Antibody Fv variants against a bacterial acylphosphatase

The target is a bacterial acylphosphatase, a small enzyme that hydrolyses acyl phosphates. The site covers one face of a helix, the strands beside it and an adjoining loop residue.

Target sequence: MAIKKKTVKVSHRAHVFYAGRVQGVGFRYTAEKIALEIGLVGWVKNLPDNRVEIVCEGSAVQIQKFLEGIKTSFLGPYIKKVTCNWEKPIGQFKDFSVEFCC

Starting Fv: VH: QVQLVQSGAEVKKPGASVKVSCKASGYTFTSYAMNWVRQATGQGLEWMGWIIPNSGSTGYAQKFQGRVTMTRNTSISTAYMELSSLRSEDTAVYYCARALNQVPFLLIGYWGQGTTVTVSS VL: QSVLTQPPSVSAAPGQKVTISCSGSSSLIGFILVSWYQQLPGTAPKLLIYDNNKRASGIPDRFSGSKSGTSATLGITGLQTGDEADYYCGTTDLDDEVILVFGGGTKLTVL

This is the structural model for those sequences.
């Protein structure tokens, strides 16, 4: 089976925080799966305050598909609040990774 | 309070262009996507596209590709929709429509008052 | 072209209950989260329901939404003459492009 690698065209950056019952439910690995499927780059990690933090870069359409994918997955019912800040992309990511807090 | 105040009614001839403005207030203009939706008299709602005001990035409905241009001026918190090569079928009320939350882009939460554009020979 | 189908009109007496359906065509990809908008005569639309069943701020609980498979339903109980309006469903189509699709609208008459 050939590995599909999508070329990332970075024009947008989203900095996203998820609050709710979002840790210990497979959130980070599900987010990674969706991001890789779409071709986004960035990372996801748990925060000490029980939130999940995501930074992702790609096109606006890719980021929108990613956020909608999370909301409509099995994770959706666990999410109580989403905060998203659009930022200027920095272009330093090569892949999408699960990060672990300190 | 979120307010979206649109420019006044326009009367145009076929083949002309129209540019509708939408001045936003009561929120951080660059944080929320702006959509444009039109409605012909007695007809339903028709989505035209979105713009992200921070970057200026747009996505247009296929029907309007090549004829629509959505822009903004962030210094005055104003979005614009320009439709070219007008024809009588473009006669409609045009709405600017802000996303409810920062995401998703296409969940509309707030609407402008509408701008009537009439295309007649 | 993605299509959401609504009945063109419904009617009921004051105090009664009415439902308005919204069906996604078999060609529609991503009919997962449905929103509902009310348009009173001569006014801009207003968000009523989002994410299938969540009421927008300030919307009374006599307005409700549900979704099952390819069909979504707006319910209105305790009908008032002020509820006479056009009602539109909407959804995001997530195929190759991310687009907003509206239903054709349903005119509610309170008789």
């Amino acid at each position: 089976m050939a590995i599909k690698k999508k070329t990332v065209k970075v024009s947008h950056r989203a900095h996203v925080f998820y609050a709710g019952r979002v840790q210990g439910v497979g959130f980070r690995y599900t987010a990674e799966k969706i991001a890789l499927e779409i071709g986004l780059v960035g990372w996801v990690k748990n925060l000490p305050d029980n939130r999940v933090e995501i930074v992702c870069e790609g096109s606006a359409v890719q980021i929108q598909k990613f956020l909608e994918g999370i909301k409509t997955s099995f994770l959706g019912p666990y999410i109580k609040k989403v905060t998203c800040n659009w930022e200027k992309p920095i272009g330093q990511f090569k892949d999408f990774s699960v990060e672990f807090c300190c | 309070q979120v307010q979206l105040v649109q420019s006044g009614a326009e009367v145009k001839k076929p083949g002309a262009s129209v540019k509708v403005s939408c001045k936003a207030s009561g929120y951080t203009f660059t944080s929320y996507a702006m959509n444009w939706v039109r409605q012909a008299t007695g007809q339903g709602l028709e989505w035209m596209g979105w713009i992200i005001p921070n970057s200026g990035s747009t996505g247009y409905a296929q029907k309007f590709q090549g004829r629509v241009t959505m822009t903004r001026n962030t210094s005055i918190s104003t979005a614009y929709m320009e439709l070219s090569s007008l024809r009588s079928e473009d006669t409609a009320v045009y709405y600017c429509a802000r996303a409810l939350n920062q995401v998703p882009f296409l969940l509309i939460g707030y609407w402008g008052q509408g701008t009537t554009v009439t295309v007649s020979s | 072209q993605s299509v959401l189908t609504q009945p063109p009109s419904v009617s009921a007496a004051p105090g009664q209950k009415v439902t308005i359906s919204c069906s996604g065509s078999s060609s529609l990809i991503g009919f997962i989260l449905v929103s509902w908008y009310q348009q009173l005569p001569g006014t801009a639309p207003k968000l009523l329901i989002y994410d299938n069943n969540k009421r927008a701020s300030g919307i009374p609980d006599r307005f409700s939404g549900s979704k099952s498979g390819t069909s979504a339903t707006l319910g209105i109980t305790g009908l008032q003459t002020g509820d006479e309006a056009d009602y539109y469903c909407g959804t995001t189509d997530l195929d190759d492009e991310v687009i907003l699709v509206f239903g054709g609208g349903t005119k509610l008459t309170v008789l």

Numbering runs sequentially along each chain and follows no antibody scheme. The target's helix presents Ala60, Val61, Gln64, Lys65, Leu67, Glu68, Lys71 and Thr72. Its strands add His12, Val82, Thr83, Cys84, Trp86 and Glu87, and the loop adds Lys88. All structures and outcomes here are computed, and none has been tested by experiment. Each round alters the baseline, meaning the best design so far, and is compared with it.

Round 1 makes light-chain I32H in CDR-L1, where the isoleucine rests against the target's Thr72. The change is expected to reduce affinity. The variant cannot be placed reliably on the target, so it is only an inference that a polar ring suits the threonine less well than an aliphatic side chain.

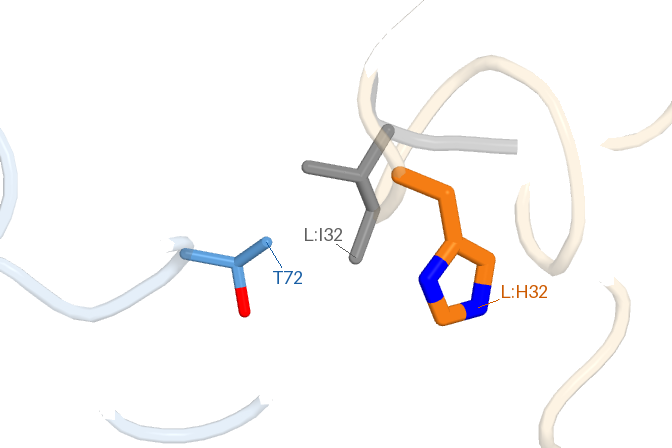
Light-chain I32H laid onto the baseline pose near target Thr72, with the old side chain gray, the new one orange and the target blue. Throughout, dashed lines are the polar contacts of just the one model drawn; the text goes by what most predictions agree on, which may be fewer bonds.

Round 2 tries light-chain I32T at the same contact with target Thr72. This is predicted to be very damaging. Again no dependable pose emerges. Threonine keeps the branching of isoleucine but is smaller and more polar, so both rounds suggest a need for nonpolar surface here.

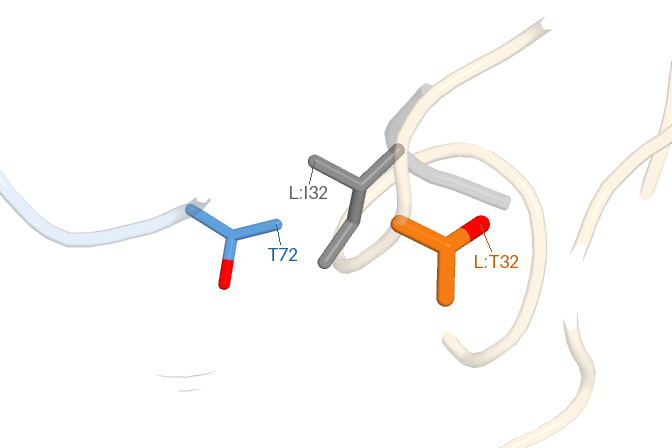
Light-chain I32T with target Thr72.

Round 3 makes light-chain D95Y in CDR-L3, where the aspartate's backbone hydrogen-bonds to target Lys65. The change is predicted to be tolerated, without gain, and the baseline stays. Tyrosine only grazes Lys65, which suggests that neither the bond nor the negative charge is essential.

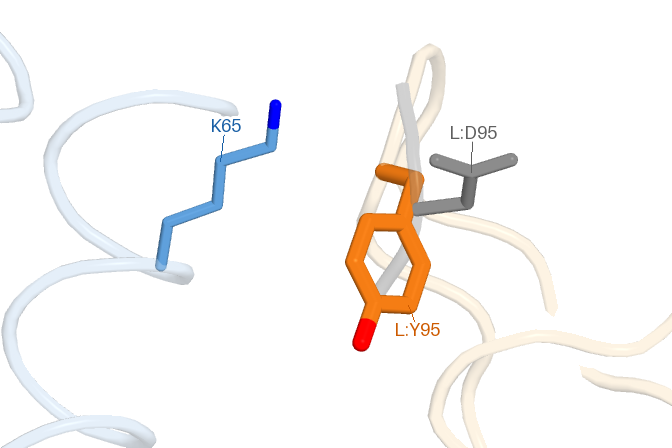
Light-chain D95Y with target Lys65.

Round 4 makes heavy-chain F105Q in CDR-H3, where the phenylalanine lies against target Gln64 and Trp86. It is predicted to diminish binding sharply. The modelled pose is too uncertain to give contacts, but a polar amide is probably a poor substitute for a hydrophobic group beside the tryptophan.

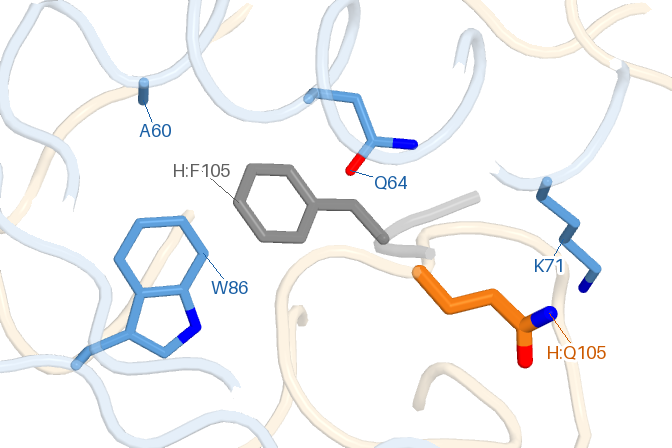
Heavy-chain F105Q laid onto the baseline pose, with target Ala60, Gln64, Lys71 and Trp86.

Round 5 makes light-chain D51E in CDR-L2, at the aspartate that forms a salt bridge with target Lys71. The change is expected to reduce affinity greatly, and it yields no trustworthy pose. Since the charge is unchanged, the extra methylene may put the carboxylate out of position.

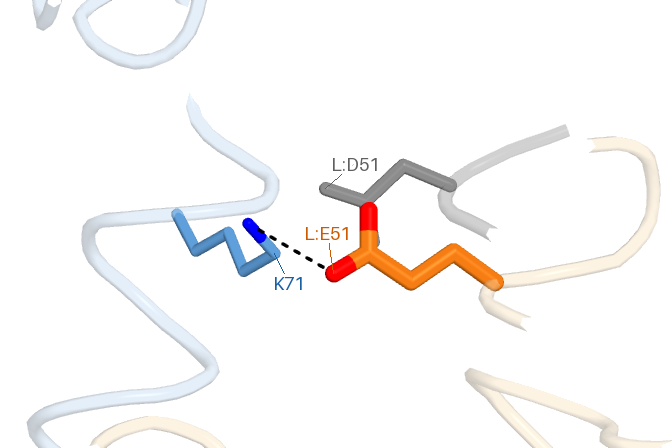
Light-chain D51E with target Lys71.

Round 6 makes heavy-chain S55I in CDR-H2, where the serine touches and hydrogen-bonds to target His12. It is predicted to boost binding strongly and enters the baseline. Isoleucine leaves His12 and lies against target Trp86 and Glu87, while light-chain Leu94 gains contact with target Val61 and a backbone hydrogen bond to Lys65. The added nonpolar packing seems to outweigh the lost polar contact.

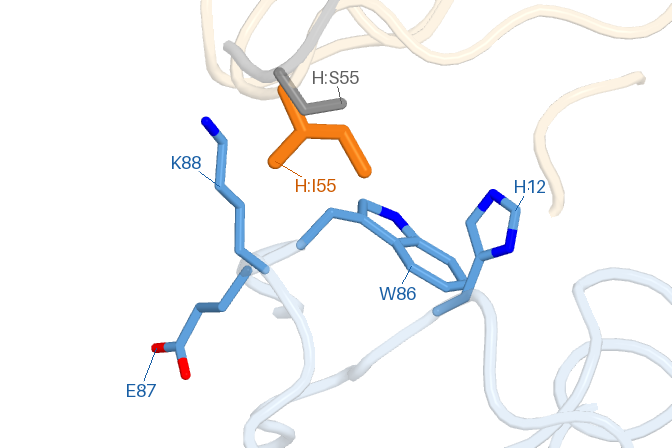
Heavy-chain S55I, with the old binder laid onto the new pose, beside target His12, Trp86, Glu87 and Lys88.

Round 7 makes light-chain L94T in CDR-L3. Besides its backbone bond, this leucine covers target Val61, Gln64, Lys65 and Glu68. The change is predicted to be harmful. Threonine touches only Gln64 and Lys65 and loses the bond, and heavy-chain Phe105 parts from target Gln64. The shorter side chain apparently cannot span the helix face.

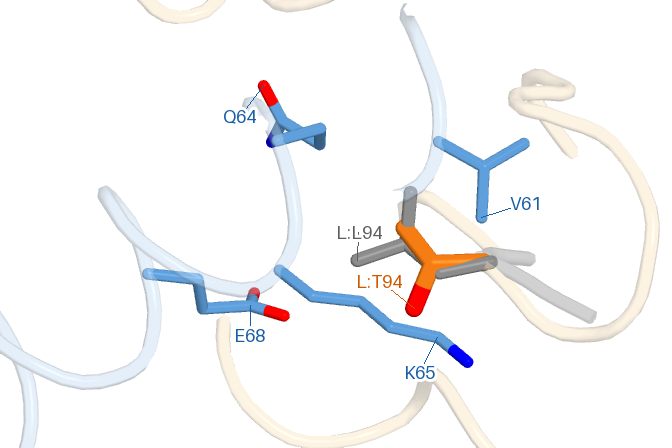
Light-chain L94T with target Val61, Gln64, Lys65 and Glu68.

Round 8 tries heavy-chain F105L, replacing the ring that meets target Gln64 and Trp86. The change is expected to enhance affinity and is carried forward. Leucine keeps both contacts, and the backbone of heavy-chain Gln102 gains a hydrogen bond to target Trp86. A smaller side chain that is still hydrophobic may let the loop settle closer.

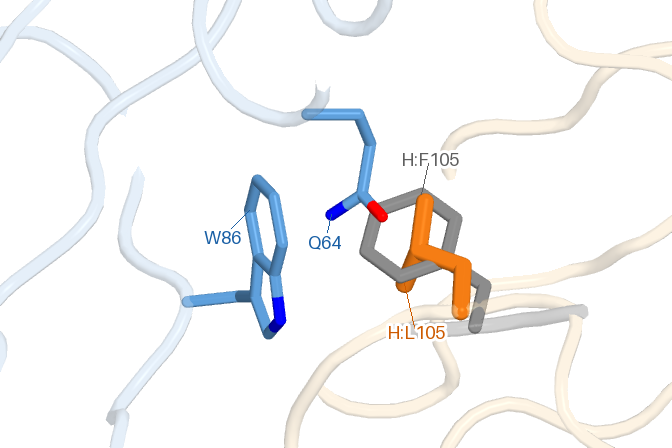
Heavy-chain F105L with target Gln64 and Trp86.

Round 9 makes heavy-chain I52D in CDR-H2, where the isoleucine leans on target Trp86. This is predicted to be highly damaging. No reliable pose results, but the likely cost is a charge placed where a hydrophobic group covers the indole ring.

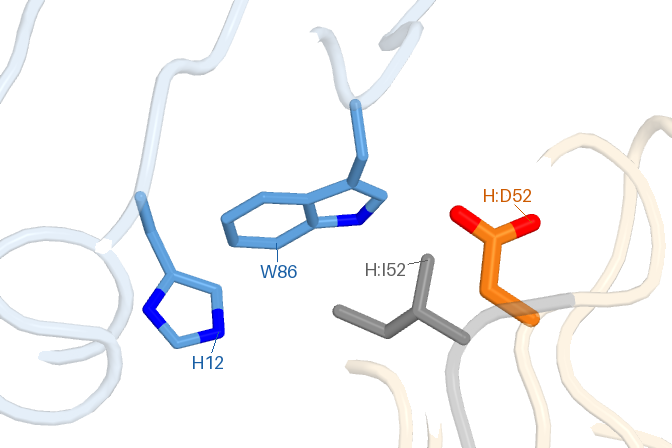
Heavy-chain I52D with target His12 and Trp86.

Round 10 makes light-chain F31V in CDR-L1, at a residue with no consistent target contact. The change is predicted to be harmless but no better, and is not kept. Valine merely brushes target Glu68 and Thr72, as might be expected at the rim of the interface.

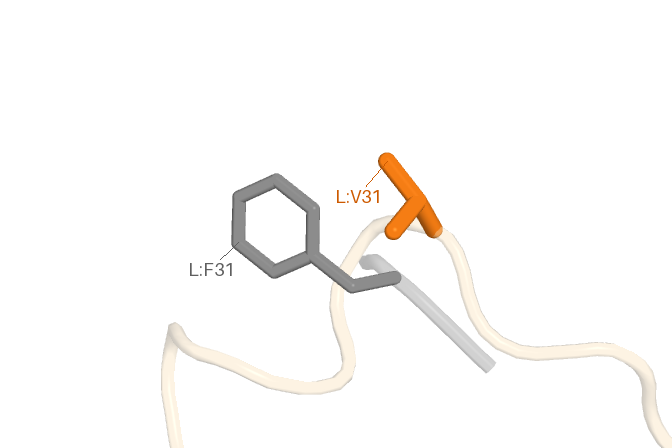
Light-chain F31V, with no target residue near enough to draw.

Round 11 tries heavy-chain L105V, at the leucine touching target Gln64 and Trp86. It is predicted to diminish binding markedly. Valine reaches only Trp86, and heavy-chain Gln102 loses its backbone bond to that residue. Taken together, the variants suggest that position 105 needs a nonpolar side chain long enough to meet both helix and strand.

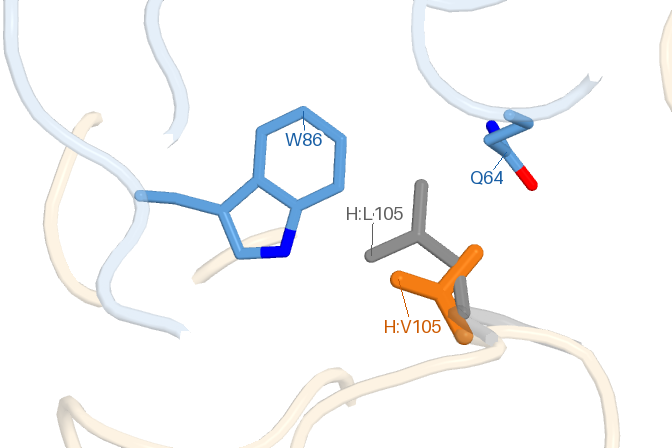
Heavy-chain L105V with target Gln64 and Trp86.

Round 12 makes light-chain I99T in CDR-L3, where the isoleucine has no lasting contact with the target. The change is predicted to be neutral, leaving the baseline as it is. Threonine makes no regular contact either, which probably explains the indifference.

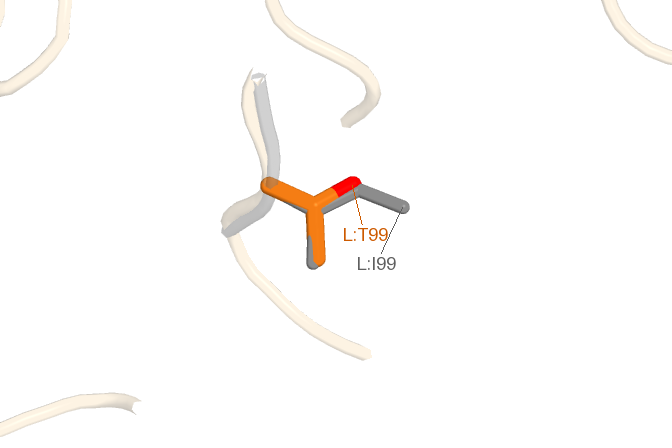
Light-chain I99T, with no target residue within drawing range.

Round 13 tries heavy-chain I55P. In the current baseline, this isoleucine sits against target Glu87 and Lys88. The change is predicted to be very harmful. Proline touches target Trp86 and Lys88, and light-chain Leu33 picks up target Glu68, but heavy-chain Asn54 loses its hydrogen bond to the Trp86 backbone. Proline's rigid ring may distort the loop enough to displace its neighbour.

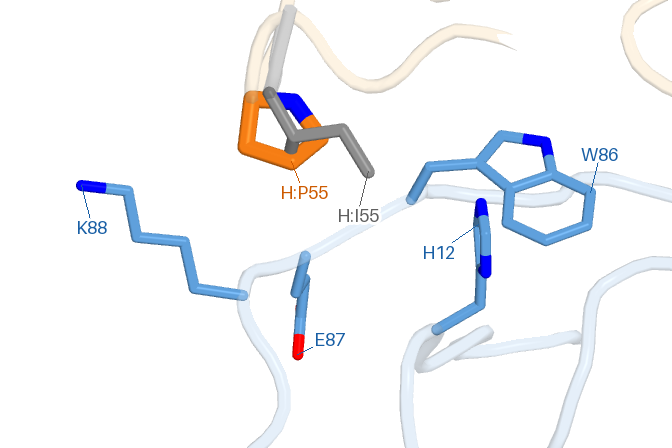
Heavy-chain I55P with target His12, Trp86, Glu87 and Lys88.

Round 14 makes heavy-chain Q102V in CDR-H3. The glutamine contacts target Thr83 and Cys84, hydrogen-bonds to the Cys84 backbone, and bonds through its own backbone to Trp86. The change is expected to reduce affinity substantially. Valine still touches Cys84 and bonds to Trp86, but loses Thr83 and the Cys84 hydrogen bond. The amide thus appears to anchor the loop to the strand.

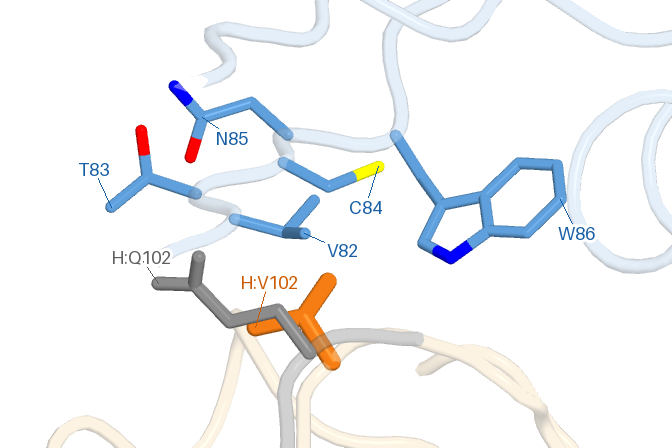
Heavy-chain Q102V with the target stretch from Val82 to Trp86.

Round 15 makes light-chain D96T in CDR-L3, where the aspartate now only skims target Val61. It is predicted to be tolerated, with no advantage, and is not adopted. Threonine lightly touches target Val61 and Lys65. Elsewhere, heavy-chain Ile55 trades target Lys88 for Trp86, heavy-chain Val103 gains target Val82, and light-chain Val98 gains target Lys65. Heavy-chain Gln102 loses its packing against target Cys84 and its bond to Trp86, so the shifts may cancel.

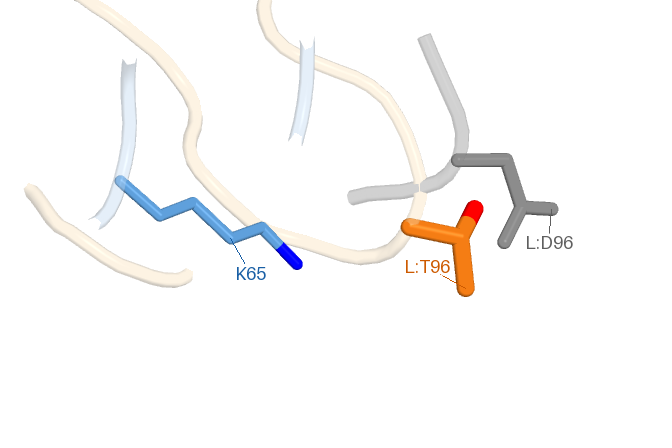
Light-chain D96T with target Lys65.

Round 16 tries heavy-chain Q102Y, at the glutamine engaging target Thr83, Cys84 and Trp86. This is predicted to be severely damaging. Tyrosine finds no stable contact, and light-chain Leu33 comes away from target Lys71. Like valine, it lacks the amide, and its ring is probably also too bulky to lie along the strand.

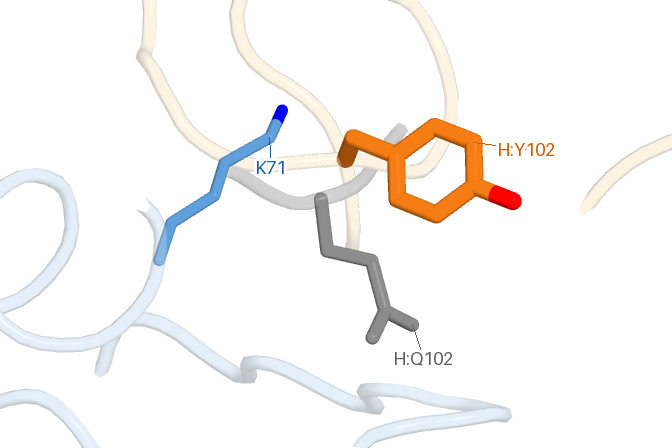
Heavy-chain Q102Y, with the old binder laid onto the new pose, near target Lys71.

Round 17 makes heavy-chain P104F in CDR-H3, where the proline makes only glancing contact with target Gln64 and Lys71. The change is predicted to be advantageous and is kept. Phenylalanine lies across target Leu67, Glu68 and Lys71. Heavy-chain Val103 exchanges target Trp86 for Val82 and gains a backbone hydrogen bond to Gln64. The ring likely covers nonpolar helix surface that proline cannot reach, including the aliphatic stems of the charged residues.

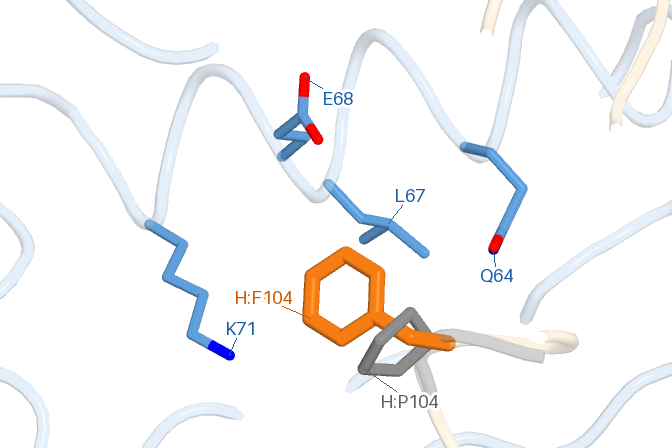
Heavy-chain P104F with target Gln64, Leu67, Glu68 and Lys71.

The best design of the series carries heavy-chain S55I, P104F and F105L, with the light chain unchanged. It is expected to bind far better than the starting Fv, and its interface is modelled with confidence.

Final Fv: VH: QVQLVQSGAEVKKPGASVKVSCKASGYTFTSYAMNWVRQATGQGLEWMGWIIPNIGSTGYAQKFQGRVTMTRNTSISTAYMELSSLRSEDTAVYYCARALNQVFLLLIGYWGQGTTVTVSS VL: QSVLTQPPSVSAAPGQKVTISCSGSSSLIGFILVSWYQQLPGTAPKLLIYDNNKRASGIPDRFSGSKSGTSATLGITGLQTGDEADYYCGTTDLDDEVILVFGGGTKLTVL

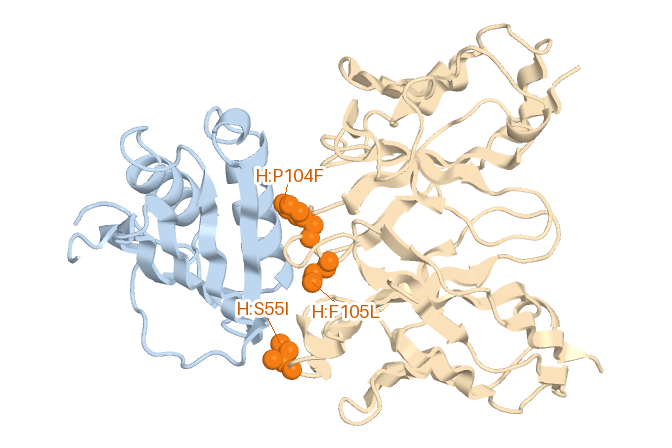
The whole final complex, with the target pale blue, the binder pale orange and the side chains that differ from the start as orange spheres.

The predictions favor a binder that lays hydrophobic side chains over the target's helix and around its Trp86. On the heavy chain, that means an aromatic ring at 104, leucine at 105 to bridge helix and strand, and isoleucines at 52 and 55 along the stretch from target Trp86 to Lys88. On the light chain, it means Ile32 and Leu94 on the helix side of the site.

They also favor a few closely fitted polar groups: heavy-chain Gln102, and probably Asn54, bonding to the target's strand backbone, and the short carboxylate of light-chain Asp51 pairing with target Lys71. Light-chain positions 31, 95, 96 and 99 each accept the one substitution tried. The predictions argue against polar or charged replacements at the hydrophobic contacts and against a longer acid at light-chain 51. On the heavy chain, they argue against proline at 55, loss of the amide at 102 and a side chain as short as valine at 105.